# Reading the interface of a minibinder for L,D-transpeptidase 1

The starting design is a 65-residue minibinder whose three helices, first connecting loop and tail rest against L,D-transpeptidase 1 from Mycobacterium tuberculosis. None of these binders has been made or assayed, and every structure and binding effect is a prediction.

Target sequence: AVPPLQPIPGVASVSPANGAVVGVAHPVVVTFTTPVTDRRAVERSIRISTPHNTTGHFEWVASNVVRWVPHRYWPPHTRVSVGVQELTEGFETGDALIGVASISAHTFTVSRNGEVLRTMPASLGKPSRPTPIGSFHAMSKERTVVMDSRTIGIPLNSSDGYLLTAHYAVRVTWSGVYVHSAPWSVNSQGYANVSHGCINLSPDNAAWYFDAVTVGDPIEVVG

Starting design: DIEKGFSPKEKELLRENRRALKEFKQDMDDPEAMKRYVDANKKLIKELGPGSKKAQKVVDEWFPI

This is the structural model for those sequences.
């Protein structure tokens, strides 16, 4: 008899990488070499193990990419084992370094393991282009990013248009929300939301957060 | 109209802010243009009264960046 066809294609990558140290909100991301047709079979084949039972859920972000997202962060300083087919990998979590961006308070507050380190004046997205409320994580860190309003459909000659280089940028969403240095908006930080969705900090505060943050650290946006 | 109820001095500072913003948007990586824009914002906010309804309205509607 022909053995059953594998419903699961080969594994192209698993993130975090084996031996990595990441923030407590970092998802487990599995990328397959070809599109997945049987998502439930793939989900059953992915094994996540921690010393304490950490619960989570699966999210499909592309036809060949699935994430496992913990419901309430990983515990800090914890080893996570990931099994996918014959692959077994492990990563560790660091401190619980949590950034909370408040739309109503115009602040970005960073705490480590429950201790507030800094409450920073911030300017978030204006009402017409709000910063999305939700639970996110630091996706990447870039010392510079070109921010071009045309990527979100705003012409440069519009009153809303912009083309600039932002410094100390921490990516929050794939759609282009960042925490970054915004010296041009320091007079609005702490008082008004004037950005196009990004979380604007003073140069000193942005540099401080950039140095403190690790990929996978939680970033929460609240009303 | 955003300028309703503004004094002649406040209107002058608002127009100065608009000019500085226009210059800044021509090259937003120019540190001198950025400084002029930030300074114009500061002068306007100081005249309107930090935390006042006028200042809040100006920041919300007139500072597009």
């Amino acid at each position: 008899a022909v053995p059953p066809l594998q419903p699961i294609p080969g594994v192209a990558s698993v993130s975090p990488a084996n031996g990595a140290v990441v923030g407590v909100a970092h998802p487990v991301v599995v990328t397959f070499t070809t599109p997945v047709t049987d998502r439930r079979a793939v989900e059953r084949s992915i094994r996540i193990s921690t010393p304490h039972n950490t619960t989570g859920h699966f999210e499909w972000v592309a036809s060949n990419v699935v994430r496992w997202v913990p419901h309430r962060y990983w515990p800090p300083h914890t080893r996570v084992s990931v099994g996918v087919q014959e692959l077994t990998e492990g990563f560790e979590t660091g401190d619980a370094l949590i950034g909370v961006a408040s739309i109503s308070a115009h602040t970005f507050t960073v705490s480590r393991n429950g201790e507030v380190l800094r409450t920073m004046p911030a300017s978030l997205g204006k009402p017409s282009r709000p910063t999305p409320i939700g639970s996110f994580h630091a996706m990447s860190k870039e010392r510079t990013v070109v921010m071009d309003s045309r990527t979100i459909g705003i012409p440069l000659n519009s009153s809303d248009g912009y083309l600039l280089t932002a410094h100390y940028a921490v990516r929050v969403t794939w759609s282009g929300v960042y925490v970054h240095s915004a010296p041009w908006s320091v007079n609005s930080q702490g008082y008004a939301n004037v950005s196009h969705g990004c979380i604007n900090l003073s140069p000193d505060n942005a540099a401080w957060y950039f140095d403190a943050v690790t990929v996978g650290d939680p970033i929460e946006v609240v009303g | 109209d955003i300028e309703k109820g503004f004094s002649p001095k406040e209107k002058e500072l608002l127009r100065e802010n608009r000019r500085a913003l226009k210059e800044f948007k021509q090259d937003m990586d120019d540190p001198e243009a950025m400084k002029r824009y930030v300074d114009a914002n500061k002068k306007l906010i100081k005249e309107l009264g930090p935390g006042s309804k006028k200042a809040q309205k100006v920041v919300d509607e007139w500072f597009p960046i």

Below, positions up to 65 belong to the binder and higher ones to the target. The binder's F24, M34, V38 and I65 gather around the target's W184. M28 and D29 lie along Y162 to T165, while K25 hydrogen-bonds to the neighboring target loop. N41 and I45 meet N187, and V59 sits against S188 and A192.

Each design adds mutations to the parent, meaning the best design so far.

## Helix 3 and the tail

The first design, M34V+Q56L+V59M+I65Y, changes two residues on W184, the valine on S188 and A192, and a glutamine that grazes Y191. It is predicted to bind far worse. No reliable binding pose emerges, so the cause is unclear, though disturbed packing around W184 is plausible.

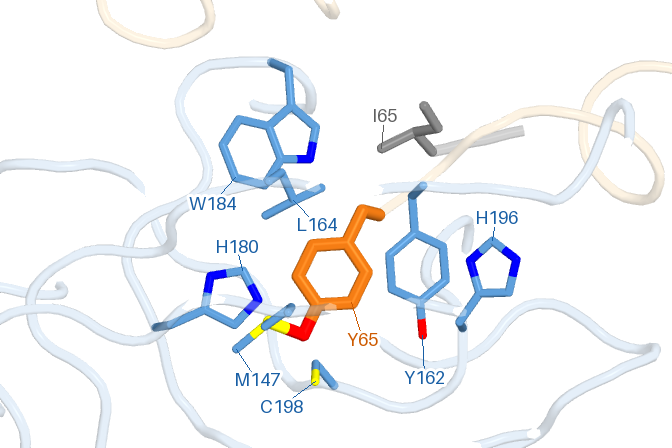
I65Y beside target M147, Y162 and W184, with the old side chain gray, the new one orange and target residues blue. The close-ups each come from a single predicted structure, whose polar contacts are dashed; the discussion ignores those that don't recur across predictions.

In I45M+G51K+D60M+F63S, only I45 starts with a firm contact, on N187. G51 has no lasting partner, D60 brushes A192, and F63 skims S188 and V194. The mutations are expected to enhance affinity greatly, and this design becomes the parent. K51 and P50 now lie against Y191, M60 reaches P127, and V59 meets V194. Broader nonpolar contact probably helps, although no single mutation can take the credit.

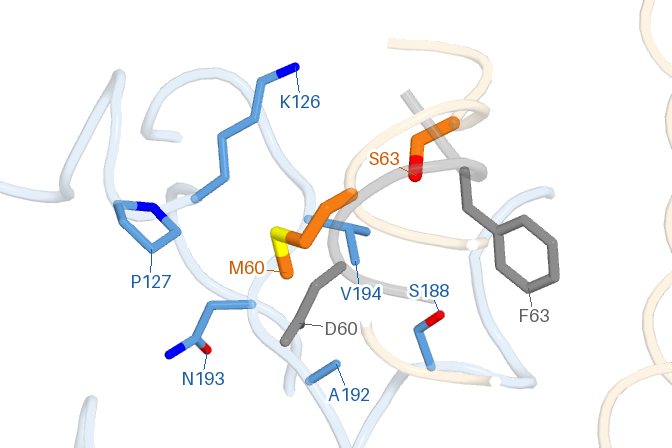
D60M and F63S near target P127, S188, A192 and V194.

K51V+V59E replaces residues resting on Y191 and V194. Predicted binding is far worse. Both contacts survive, and E59 even hydrogen-bonds to S188. The cost of partly burying a negative charge may outweigh that bond.

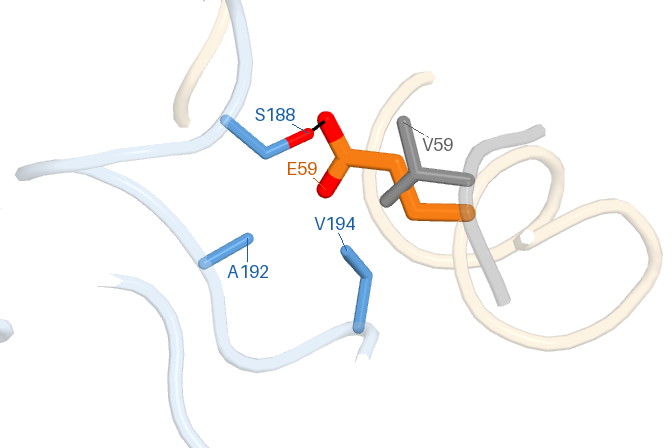
V59E with target S188, A192 and V194.

## The strand around L164 and the flanking contacts

D29S+K42N+V59S+S63V alters the aspartate that hydrogen-bonds to T165, the valine on V194, and light contacts with N187 and V194. This is expected to reduce affinity sharply, and the binder finds no convincing placement. Serine may be too small to do the work of D29 or V59.

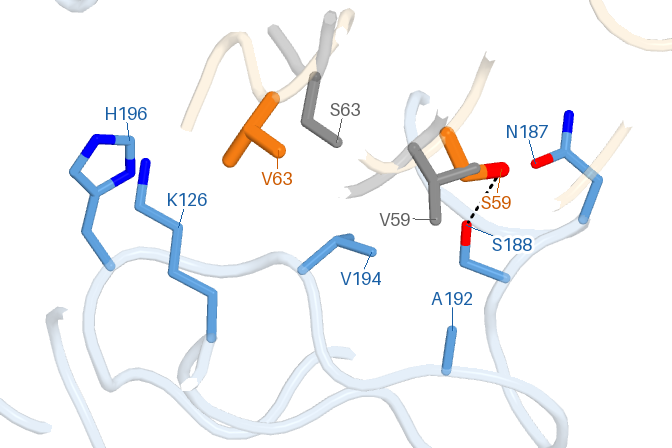
V59S and S63V near target S188, A192 and V194.

Next, D29I+N41S+M60G+S63K swaps the hydrogen-bonding partners of T165 and N187, the methionine on P127 and the serine beside V194. The design is predicted to bind far worse, with an uncertain pose. Isoleucine cannot make aspartate's side-chain hydrogen bonds, and glycine tends to loosen helices, so either could contribute.

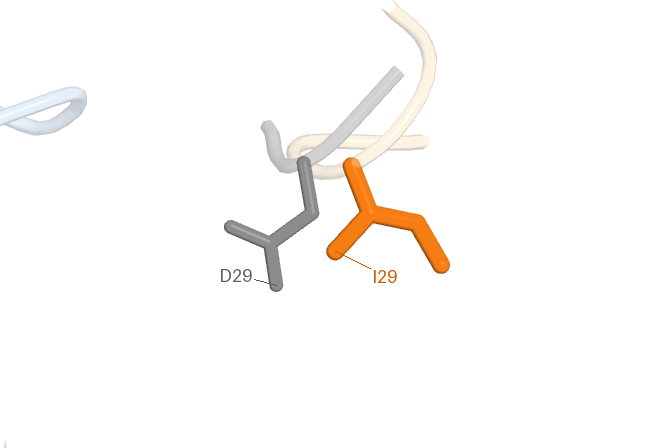
D29I, with the old binder laid onto the new pose and no target residue close enough to draw.

F6M+M28L pairs a position that has no steady target contact with one lying on Y162 and L164. The pair is predicted to bind slightly better and is carried forward. L28 keeps the same partners and M6 gains none, while K25 and D29 lose some hydrogen bonding. The contacts do not explain the gain.

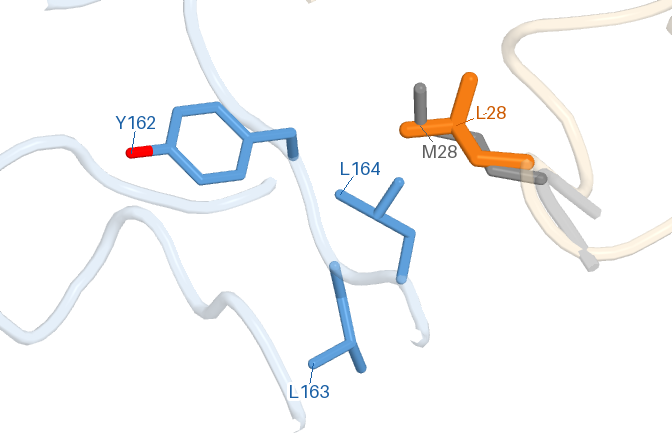
M28L against target Y162, L163 and L164.

L28M+S63P restores methionine on Y162 and L164 and replaces the serine at the edge of V194. Expected affinity falls. Position 28 keeps its contacts, but P64 and I65 come away from W184, suggesting that a rigid proline at 63 misdirects the tail.

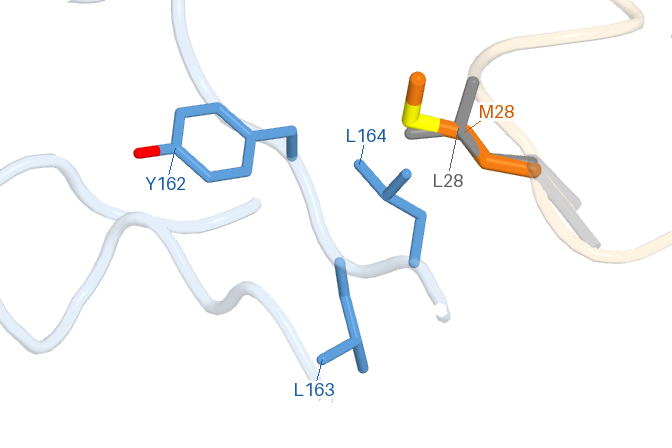
L28M beside target Y162, L163 and L164.

## Around W184 and N187

Y37E+Q56M+M60L+I65V spans the interface. In the parent, Y37 grazes W184, Q56 hydrogen-bonds to the Y191 backbone, M60 meets P127, and I65 nestles among Y162, L164 and W184. The design is predicted to bind much worse. Without a dependable pose the reason stays open, though trading an aromatic ring for a charge near W184 is one suspect.

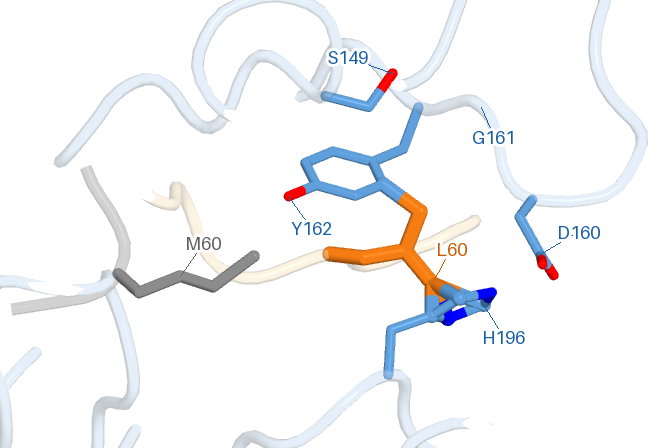
M60L, with the old binder laid onto the new pose, near target D160, Y162 and H196.

F24W+P31E+N41Q+V59F enlarges the residues on W184, N187 and V194, and replaces a proline with no stable target contact. It is expected to enhance affinity slightly and becomes the parent. W24 stays on W184, Q41 adds packing to its hydrogen bond with N187, and F59 spreads across N187, S188 and A192. The larger side chains may together fill this surface more fully.

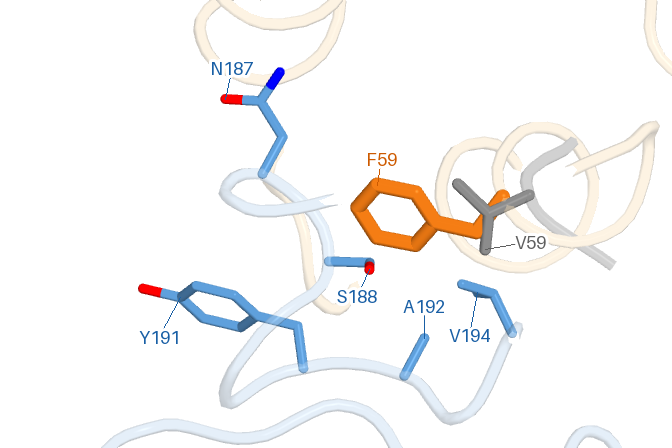
V59F among target N187, S188, A192 and V194.

With K42H+S63F, the changes fall on a lysine that skims N187 and a serine now resting on V194. The prediction is worse binding. F63 retains V194 and its backbone hydrogen-bonds to H196, while the I65 backbone trades N200 for H196. Bulk at 63 may push the tail into a less favorable position.

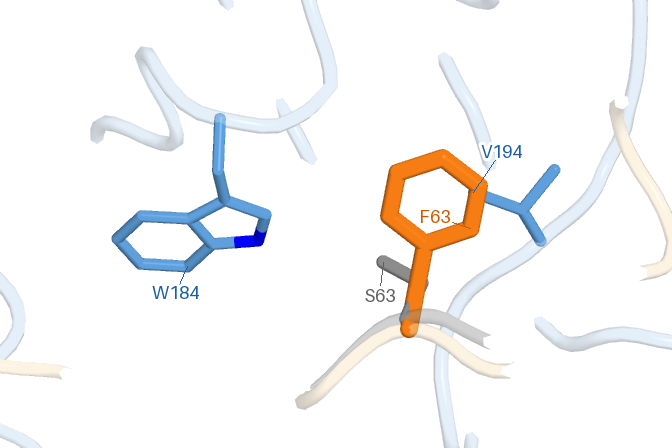
S63F with target W184 and V194.

D29V+Q41N+P50L+Q56Y changes the residues hydrogen-bonded to T165, N187 and the Y191 backbone, plus the proline against Y191. A large drop in affinity is expected. V29 touches L163 instead of L164 and T165, L28 leaves L164, and Y56 rests on A192 without the old hydrogen bond. Losing the hold on the target strand is a likely contributor, in keeping with the other D29 replacements.

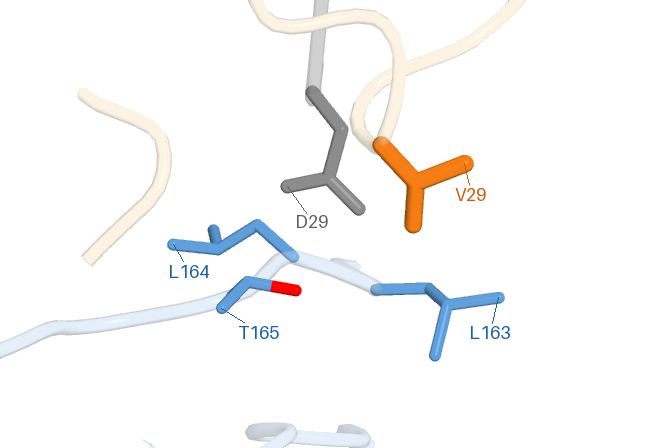
D29V beside target L163, L164 and T165.

## The pocket by M147 and the surface around A192

L28V+M34I+Q56V+I65N alters contacts with Y162 and L164, with P183 and W184, and with Y191, along with the terminal isoleucine tucked among M147, Y162, L164 and H180. Predicted binding is about the same, so the parent stays. N65 hydrogen-bonds to Y162 and the backbone of H196 through C198, while V28 loses Y162 and V56 disengages. Polar gains in the pocket may offset those losses.

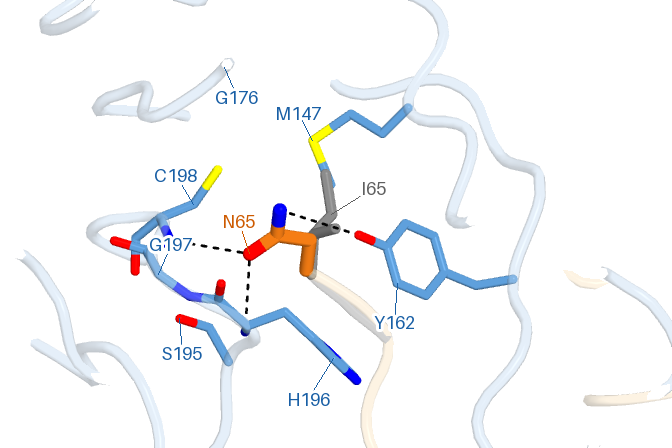
I65N among target M147, Y162, H196, G197 and C198.

In V38F+M60S, the old valine sits on W184, and the methionine lightly brushes P127, V194 and their neighbors. This design is predicted to bind far worse. F38 lies on N187 instead, S60 meets V194, and both P50 and Q56 lose Y191. The ring may be too large for its place beside W184, shifting the binder, though M60S could also matter.

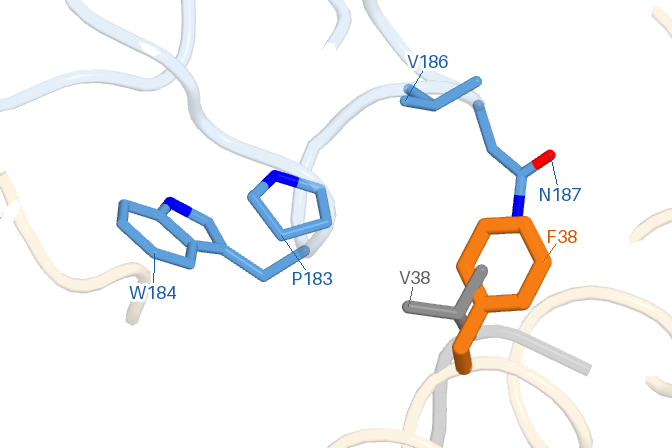
V38F near target P183, W184, V186 and N187.

L28M+F59L changes the leucine on Y162 and L164 and the ring covering N187, S188 and A192. It is expected to reduce affinity slightly. Both positions keep those partners and M28 adds L163, but D29 slips off L164. That slip or leucine's smaller surface at 59 could account for the difference.

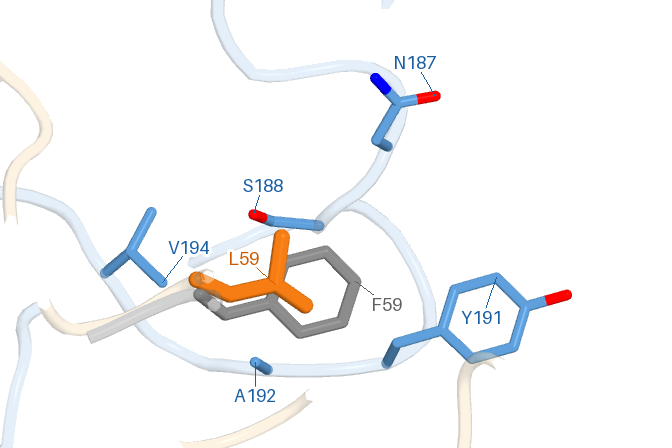
F59L against target N187, S188 and A192.

Y37S+K51V+Q56I+I65G replaces the tyrosine bordering W184, two partners of Y191 and the isoleucine in the pocket. Modelled binding is worse. V51 stays on Y191 and I56 meets A192, but G65 offers only a backbone hydrogen bond to H196, and F59 loses N187 and S188. An emptied pocket and looser helix 3 packing are plausible causes.

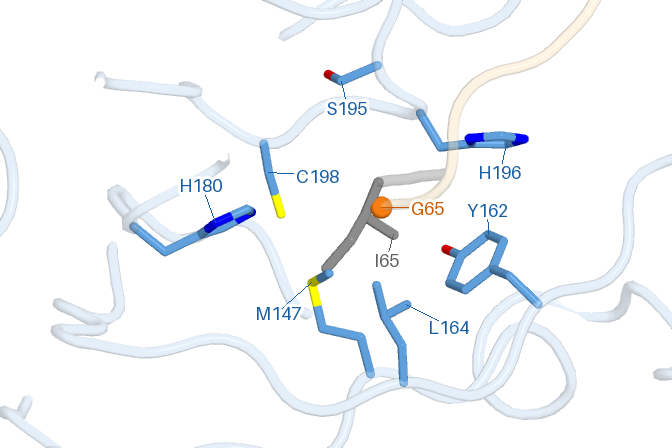
I65G beside target M147, Y162, L164, H180 and H196.

## What this target wants

The best design overall is the parent formed by F24W+P31E+N41Q+V59F, which also carries I45M+G51K+D60M+F63S and F6M+M28L. It is predicted to bind far better than the starting design, and its interface is modelled with confidence.

Final sequence: DIEKGMSPKEKELLRENRRALKEWKQDLDDEEAMKRYVDAQKKLMKELGPKSKKAQKVFMEWSPI

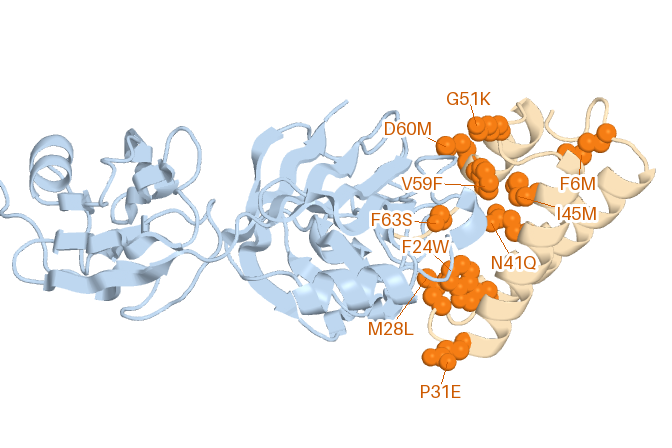
The final complex, with the target pale blue, the binder pale orange and side chains that differ from the start as orange spheres.

Because the mutations come in groups, preferences at single positions are inferences. The predictions favor hydrophobic cover for the target's W184: an aromatic at binder position 24, methionine or a similar residue at 34, and a compact valine at 38. Along the target strand, they lean toward leucine at 28 and consistently favor aspartate at 29, hydrogen-bonded to T165.

From N187 to V194, the favored binder offers hydrogen-bonding glutamines at 41 and 56, P50 and K51 against Y191, phenylalanine at 59 and methionine at 60. Its tail has a small serine at 63 and a pocket-filling residue at 65, either isoleucine or possibly asparagine.

The predictions argue against replacing D29, putting a negative charge at 59, shortening M60, adding bulk at 38 or 63, stiffening 63 with proline, or removing the side chain at 65. They also give no automatic reward for new hydrogen bonds, which appear in several designs predicted to bind worse.